Variants of a minibinder against cytidylate kinase CmpK

The target is cytidylate kinase CmpK from Bacillota, an enzyme that phosphorylates cytidine monophosphate. Its binding site is mostly helical, with a nonpolar patch bordered by acidic and basic side chains.

Target sequence: MMNDFVIAIAREFGSGGRIVGELLAQELKVPFYDKELVSLAAKESGFAEEFIQEMEQKRRIDFLNNMYMTSQELPLSEQVFLAQSKAIQEIAKNQSCVIVGRCADYVLRDKKNCIRVFIHAPLELRIKRVKEEYHINKLNLHEYVKKEDKNRGTYYNYFTQEKWGDVQNYHLTIDSSVGIPIVVDVIKTLLTALPGGVVK

Starting minibinder, 87 residues: MSQEERLEELEELVEEVEENQDEYRKDDEAFEEFKDKFIELLKRAAKAFPKQRRELEKAIENLKDMDLAIVMFALYLVEAAAKREVQ

Predicted complex (target, then binder):
């Protein structure tokens, strides 16, 4: 059945990409997952227990006994990335949904019913949104916003070996300063192009 | 520290992070205090194994840079592994 779809959204901090994702999920009547909700969903499904058992059988992870990690064992960060990637794949397996963050665009890159989007905006507009809409109270919001983007880029680049925000990685890269409702409408238009798959 | 005591403390941390997600997402100091609890638990476990201290310090250093979502996944994985040890 080709009725399921996934929208994987990556974004600059403060660009409104999460807001776009929430509105899309509401209008399309599908579940919305941000990075923390992915973690919770994985826990509720019993995924962590299954993952540990699988990796122990393959001798790739001995998480607690790996307080002694050897050269053949994965570091904690690698273990978390692998587990999170599998959880994203399970969340997207048999349902339509919107997923924001956590390299979901990379994890789902080969899924034919997945639209991959990167949402950006000018820094000054992102700082304004963080202050006025997210209500984040930091002494230096300018540096806070830039640090958040640097952390996202570093994480993405390290684990995917791709460049965060590179236009080649997405079906759509869009500047949200044109208006959040317009961005939502553009993405919904891309979904109507999915009669048998987006990626050729 | 016994395996059972370690599991109980991990279960308490899981409950704490799940109950306080919204606060930790918005309040860096509260989140860093939570991470310190998790790191302290790992440090206490590491004291029994001084020959492996360098690798344990790498794991602890990795946690310092992790955001909330990654810390939650790491905590869930560590809890799952601890449950298997107690059997």
């Amino acid at each position: 059945m080709m009725n399921d779809f996934v929208i994987a959204i990556a974004r600059e901090f403060g660009s409104g990409g999460r807001i776009v994702g929430e509105l899309l999920a509401q209008e399309l009547k599908v579940p919305f997952y941000d990075k923390e909700l992915v973690s919770l969903a994985a826990k509720e499904s019993g995924f962590a227990e299954e993952f540990i058992q699988e990796m122990e059988q393959k001798r790739r992870i001995d998480f607690l006994n790996n307080m002694y990690m050897t050269s053949q064992e994965l570091p904690l960060s690698e273990q978390v990335f692998l587990a999170q990637s599998k959880a994203i794949q399970e969340i997207a397996k048999n349902q339509s949904c919107v997923i924001v963050g956590r390299c979901a665009d990379y994890v789902l890159r080969d899924k034919k019913n997945c639209i991959r989007v990167f949402i950006h905006a000018p820094l000054e507009l992102r700082i304004k949104r963080v202050k006025e809409e997210y209500h984040i109270n930091k002494l230096n919001l300018h540096e806070y916003v830039k640090k958040e983007d640097k952390n996202r880029g570093t994480y993405y680049n390290y684990f995917t070996q791709e460049k965060w925000g590179d236009v080649q990685n997405y079906h759509l890269t869009i500047d949200s300063s044109v208006g959040i409702p317009i961005v939502v409408d553009v993405i919904k238009t891309l979904l109507t192009a999915l009669p048998g798959g987006v990626v050729k | 520290m016994s395996q059972e005591e370690r599991l109980e403390e991990l279960e308490e941390l899981v409950e704490e992070v799940e109950e306080n997600q919204d606060e930790y997402r918005k309040d860096d100091e509260a989140f860093e205090e939570f991470k310190d609890k998790f790191i302290e638990l790992l440090k206490r476990a590491a004291k029994a194994f001084p020959k492996q201290r360098r690798e344990l310090e790498k794991a602890i250093e990795n946690l310092k840079d992790m955001d909330l979502a990654i810390v939650m996944f790491a905590l869930y994985l560590v809890e799952a592994a601890a449950k298997r040890e107690v059997q």

All structures and changes in binding described here are computational predictions, unconfirmed by measurement. The starting binder meets the target mainly through helix 4 and the loop before it. Each variant is made from and compared with the parent sequence, meaning the best design up to that point, and its edits carry forward only if it becomes the new parent. Edits always refer to binder residues.

1. With D28→Y in place, the binder is predicted to underperform the starting sequence by a wide margin. In helix 2 of the binder, D28 forms a salt bridge with target K138. Tyrosine removes the charge and adds bulk, either of which may be costly, but the variant cannot be placed on the target with confidence.

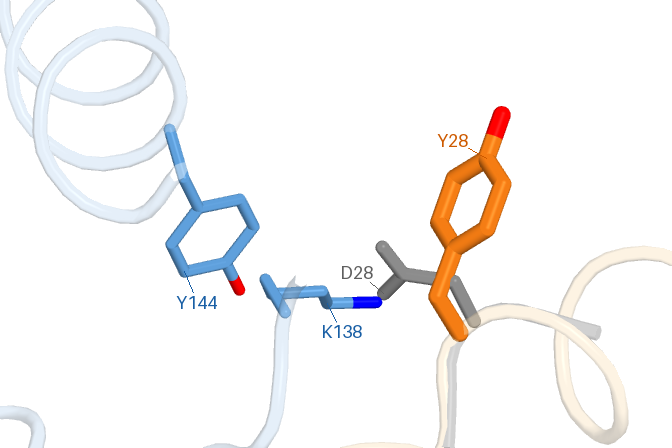
D28→Y laid onto the parent pose near target K138 and Y144, with the old side chain in gray, the new one in orange and target residues in blue. Only one of the repeated predictions is pictured each time, with dashes for its possible hydrogen bonds; the text counts only contacts that most of the models share.

2. In the I70→D variant, the modelled association with the target is much stronger than in the parent sequence. Binder I70, early in helix 4, rests against target V80, R102 and Y155. Aspartate still touches target V80, and forms a hydrogen bond to target Q84 and a salt bridge with target R102. The gain plausibly comes from giving these polar groups a partner that isoleucine cannot supply. Elsewhere, binder N62 engages target L76, and binder E18 trades its salt bridge with target K43 for contact with target L40. This variant becomes the parent sequence.

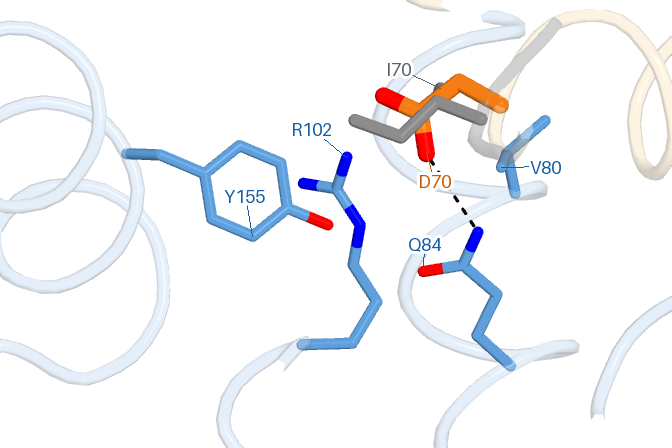
I70→D with target V80, Q84, R102 and Y155.

3. With E18→A, predicted binding stays about where it is. Binder E18, in helix 1, lies against target L40, which alanine only grazes, while binder V14 gains contact with target K43. The glutamate appears dispensable in this background, and the edit is not retained.

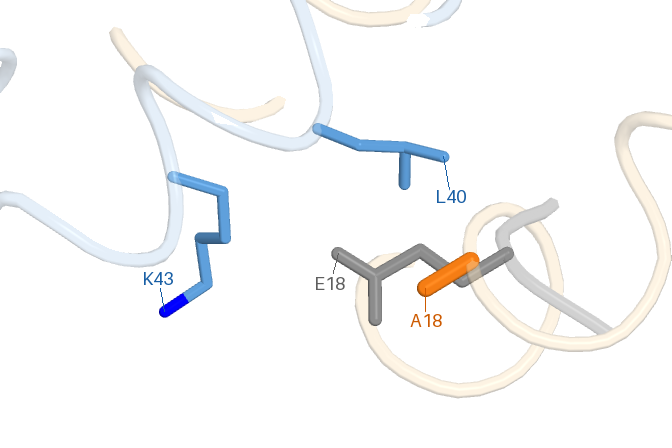
E18→A with target L40 and K43.

4. The prediction marks L77→W/A81→W as probably a much worse binder. In helix 4, binder L77 nestles among target A48, F51, I52, Q79, V80 and A83, whereas binder A81 only brushes target I52. No reliable pose emerges for the variant. Tryptophan may overfill the pocket that leucine occupies, although the effects of the two edits cannot be separated.

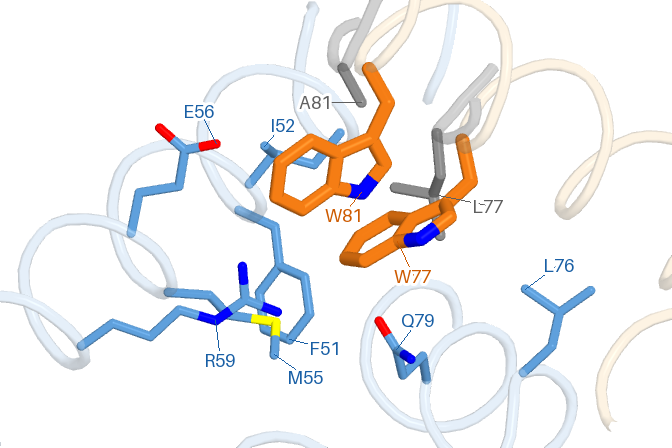
L77→W/A81→W with target F51, I52, M55, E56, R59, L76 and Q79.

5. With M66→E/E79→Q in place, the binder is expected to fall far short of the parent sequence. Binder M66, in the loop before helix 4, covers target L76 and S77, while binder E79, within that helix, scarcely reaches target K43. The placement of the variant is uncertain. A charge beside the target leucine is a plausible cause, but neither edit is tested alone.

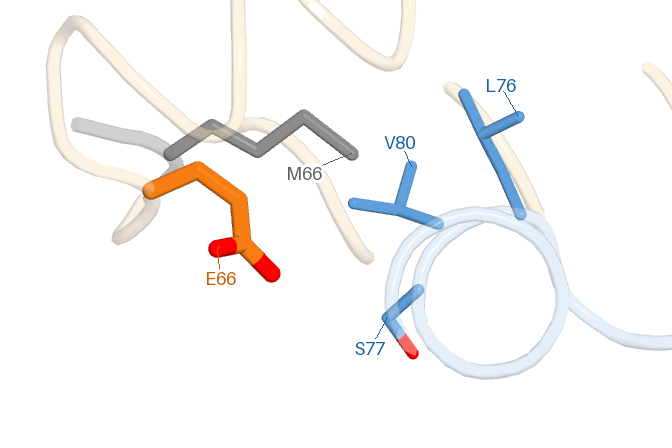
M66→E with target L76, S77 and V80.

6. In the A81→L/R84→A variant, computed binding is weaker than in the parent sequence. Near the end of helix 4, binder R84 leans on target I52 and pairs with target E56. Alanine keeps neither contact, while the new leucine meets target I52 more fully than binder A81 does. The added nonpolar contact seems insufficient to replace the arginine, though the leucine could carry its own cost.

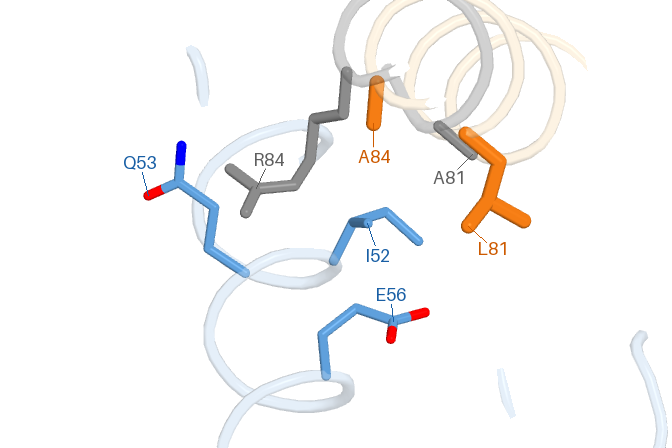
A81→L/R84→A with target I52, Q53 and E56.

7. With M72→F/F73→L, predicted binding goes up. Both positions lie in helix 4. Phenylalanine at 72 keeps the methionine's contacts with target S39 and L40 and reaches target K43 instead of E36. Leucine at 73 retains target A42, V80 and Q84 but gives up the ring's contacts with target V38, S39, A83 and A87. Binder E18 regains its salt bridge with target K43, while binder D67 loses the one with target R102. A smaller residue at 73 may seat the helix more comfortably, but this comparison cannot assign credit. Both edits enter the parent sequence.

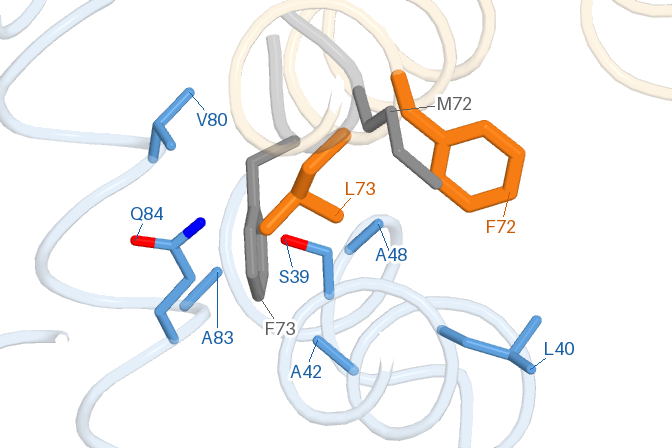
M72→F/F73→L with target S39, L40, A42, V80, A83 and Q84.

8. By prediction, A74→L/R84→K is probably a far poorer binder. In helix 4, binder A74 sits against target L76, and binder R84 forms a salt bridge with target E56. The variant has no dependable modelled arrangement. Since lysine preserves the charge, crowding by leucine is an attractive explanation, although the shorter reach of lysine may also matter.

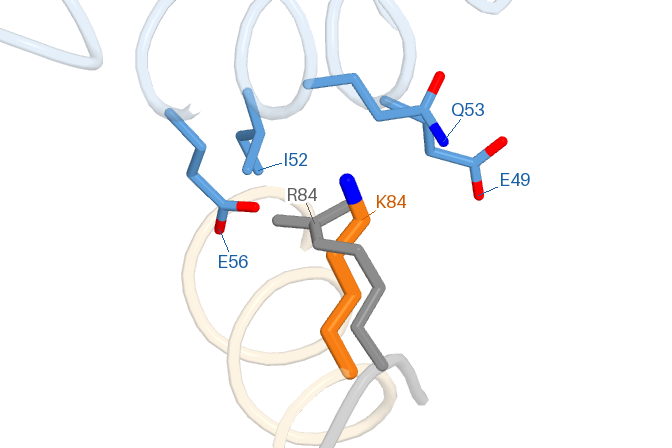
R84→K with target E49, I52, Q53 and E56.

9. With L73→M in place, the binder roughly matches the parent sequence in predicted binding. This helix 4 position keeps target V80 and Q84 and exchanges target A42 for S39 and A83. Binder D67 recovers its salt bridge with target R102, but binder F72 loses contact with target S39 and L40. The gains and losses may cancel, and the parent sequence is unchanged.

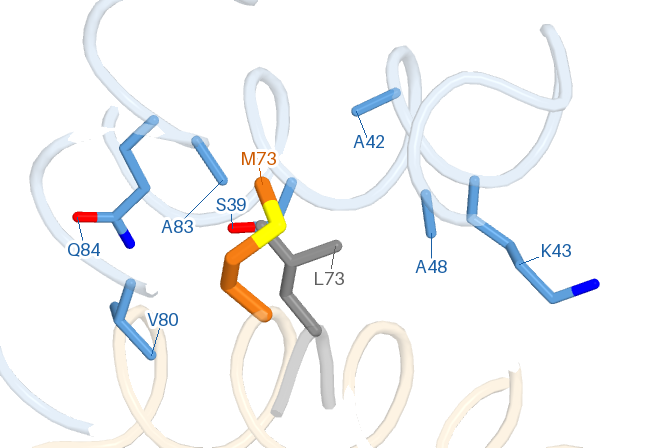
L73→M with target S39, A42, V80, A83 and Q84.

10. In the E55→D/N62→R variant, the predicted hold on the target is weaker than in the parent sequence. In helix 3, binder N62 forms hydrogen bonds to the backbone of target L76 and S77 and to the serine side chain. Arginine merely rests against target S77. Binder E55 hardly meets target Q72 and E73, whereas aspartate puts its negative charge close to target E73. Lost hydrogen bonds and charge repulsion could each contribute.

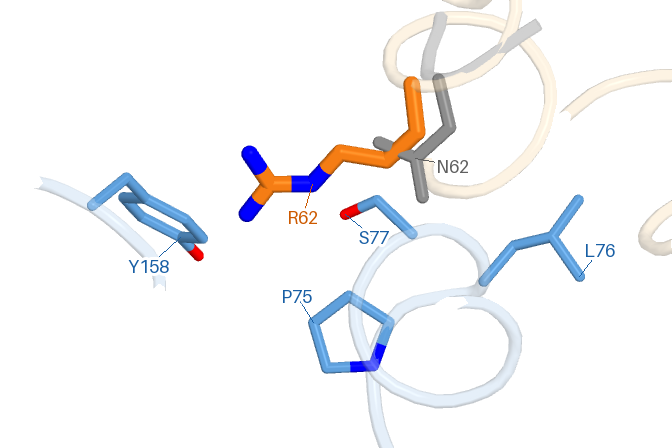
N62→R with target P75, L76, S77 and Y158.

11. With D70→I/F72→V, computed binding drops sharply. The first edit removes the helix 4 carboxylate that engages target Q84 and R102, and the second shortens a side chain lying across target S39, L40 and K43. The new contacts cannot be assigned with confidence. Variant 2 suggests that losing the aspartate explains much of the decline, while the share due to valine is unknown.

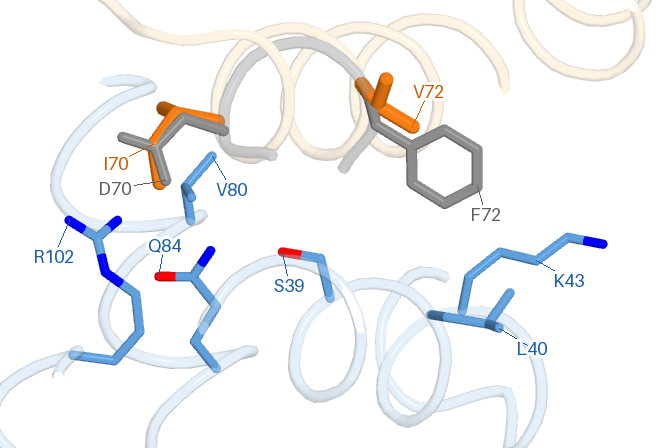
D70→I/F72→V laid onto the parent pose, with target S39, L40, K43, V80, Q84 and R102.

12. The prediction marks F72→M/L73→M as probably a better binder. In helix 4, position 72 turns from target S39, L40 and K43 to target E36. Methionine at 73 keeps the leucine's contacts and adds target S39 and A83. Binder D67 again pairs with target R102, and binder L68 returns to target E36. Because L73→M alone is neutral in variant 9, the benefit appears to need methionine at 72, perhaps because flexible neighbors fit together more easily. This variant becomes the parent sequence.

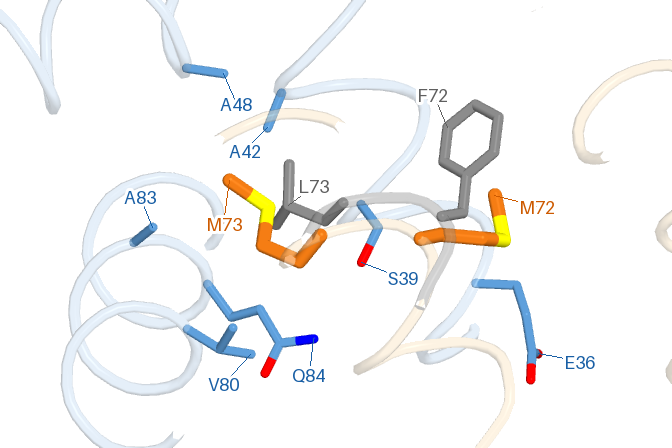
F72→M/L73→M with target E36, S39, A42, V80, A83 and Q84.

13. With L77→P/K83→Y in place, the binder is predicted to perform far below the parent sequence. Binder L77 fills the pocket around target F51 and I52, and binder K83 pairs with target E49, albeit near the like charge of target K43. Modelling yields no trustworthy complex. Proline probably distorts helix 4 and underfills the pocket, while tyrosine cannot keep the salt bridge, so either edit could be responsible.

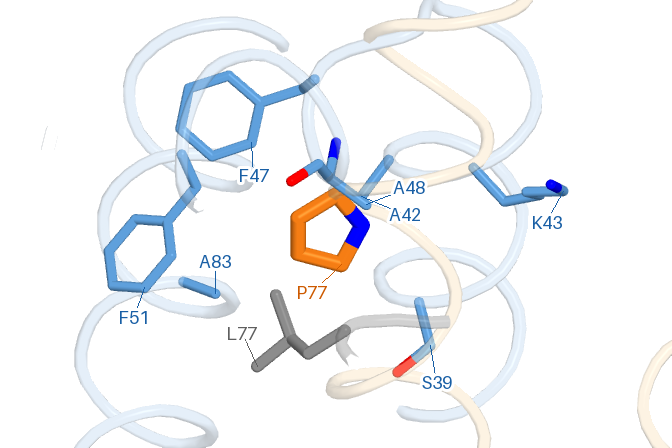
L77→P laid onto the parent pose, with target A42, F47, A48, F51 and A83.

14. In the A69→Q variant, modelled binding is much weaker than in the parent sequence. Near the start of helix 4, binder A69 tucks against target K35 and E36, with backbone hydrogen bonds to target S39 and Q84. Glutamine keeps only the contact with target E36, and the salt bridge between binder D28 and target K138 also disappears. The longer side chain likely prevents the close approach that alanine allows.

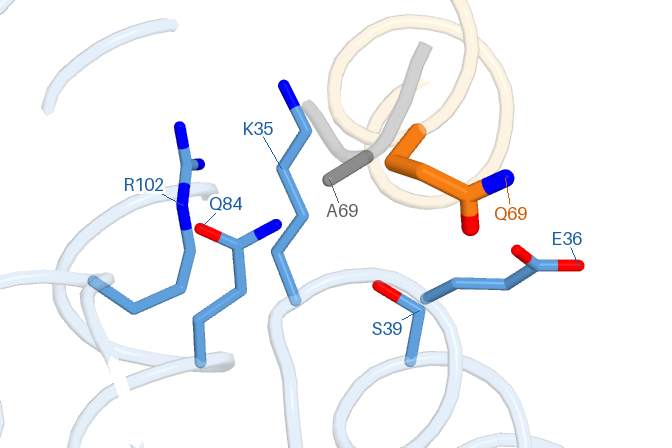
A69→Q with target K35, E36, S39, Q84 and R102.

15. With M73→F/K83→W, expected binding falls steeply. In helix 4, phenylalanine keeps the methionine's contacts and adds target V38 and A87, but binder A69 loses its backbone hydrogen bond to target Q84. Tryptophan only skims target E49, the lysine's salt-bridge partner. The polar losses may outweigh the extra packing. Variants 7 and 12 together favor methionine over phenylalanine at 73, though the cost here cannot be divided between the edits.

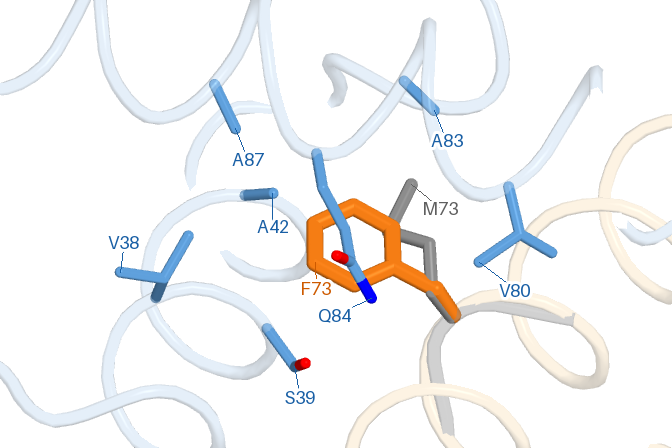
M73→F with target V38, S39, A42, V80, A83, Q84 and A87.

16. By prediction, D67→T is probably a worse binder. In the loop before helix 4, binder D67 forms salt bridges with target K35 and R102. Threonine makes only glancing contact with target R102, which suggests that a neutral hydroxyl cannot replace a negative charge at this basic patch.

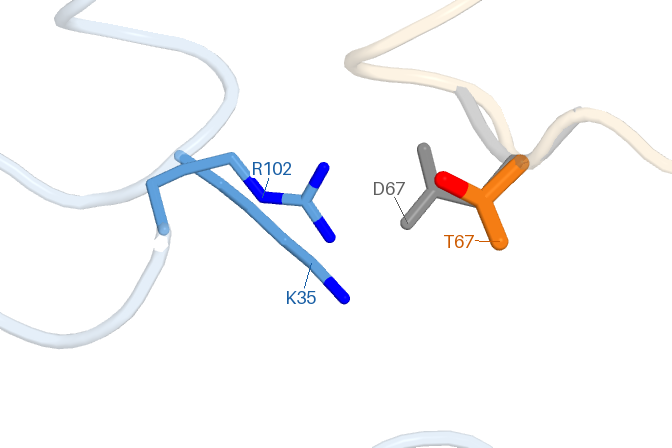
D67→T with target K35 and R102.

17. With E79→Y in place, the binder is predicted to be about level with the parent sequence. Binder E79, in helix 4, pairs with target K43 but also lies near the like charge of target E49. Tyrosine makes no persistent contact, and binder E18 takes up a salt bridge with target K43. This compensation may explain the neutral result, and the edit is not retained.

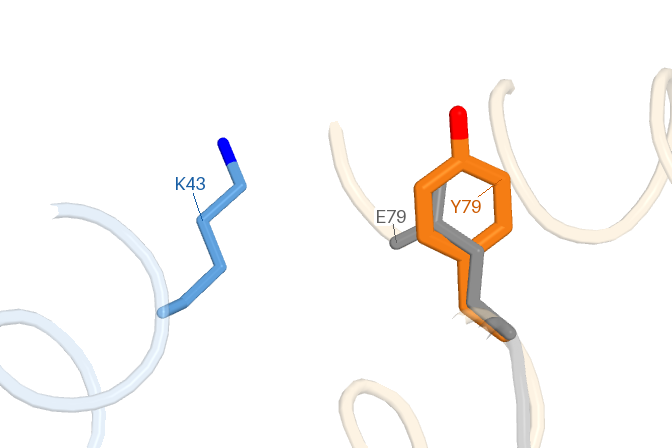
E79→Y with target K43.

18. In the L68→H/D70→V variant, the computed interaction is far weaker than in the parent sequence. At the start of helix 4, binder L68 touches target E36, and binder D70 engages target V80, Q84 and R102. The variant cannot be positioned reliably. A penalty for a nonpolar residue at 70 would agree with variants 2 and 11, although histidine may contribute too.

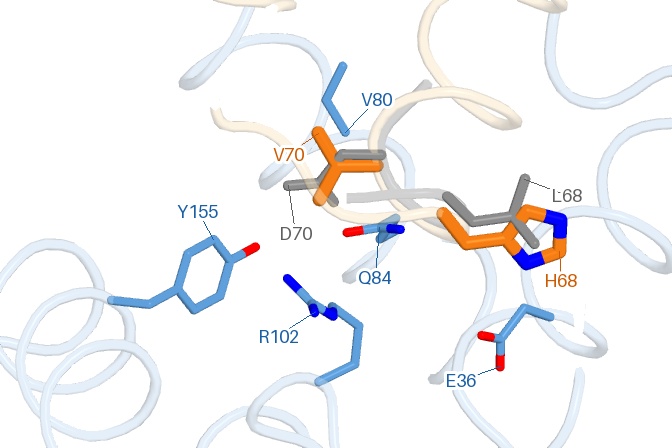
L68→H/D70→V with target E36, V80, Q84, R102 and Y155.

The best design overall is variant 12, which is predicted to bind far better than the starting sequence and has a confidently modelled interface. Its net edits are I70→D/F73→M, since position 72 returns to methionine.

Final sequence: MSQEERLEELEELVEEVEENQDEYRKDDEAFEEFKDKFIELLKRAAKAFPKQRRELEKAIENLKDMDLADVMMALYLVEAAAKREVQ

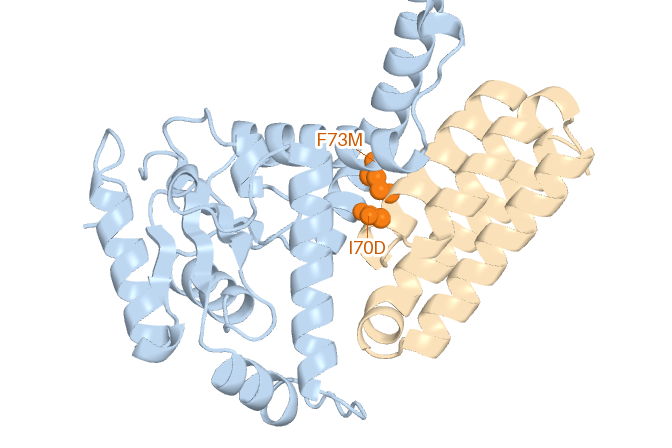
The final complex, with the target in pale blue, the binder in pale orange and the side chains that differ from the start as orange spheres.

The predictions favor a binder that presents acidic side chains to the target's basic patch. The clearest evidence is for binder D70, facing target R102 and Q84, and binder D67, facing target K35 and R102. Between them, a small residue such as binder A69 appears to let the backbone approach target S39 and Q84. A separate salt bridge from binder D28 to target K138 is also favored.

Along helix 4, the predictions favor nonpolar side chains of moderate size: methionines together at binder positions 72 and 73, and leucine at 77 in the pocket by target F51 and I52. Paired edits give less direct support for keeping binder N62, M66 and A74 around target L76, and binder K83 and R84 opposite target E49 and E56. Binder positions 18 and 79 each tolerate the single replacement tried alone. The changes to avoid, on these predictions, are a nonpolar residue at 70, loss of the charge at 28 or 67, and added bulk at 69, and probably also a larger residue at 74, an aromatic ring at 73 or 77, and proline within helix 4.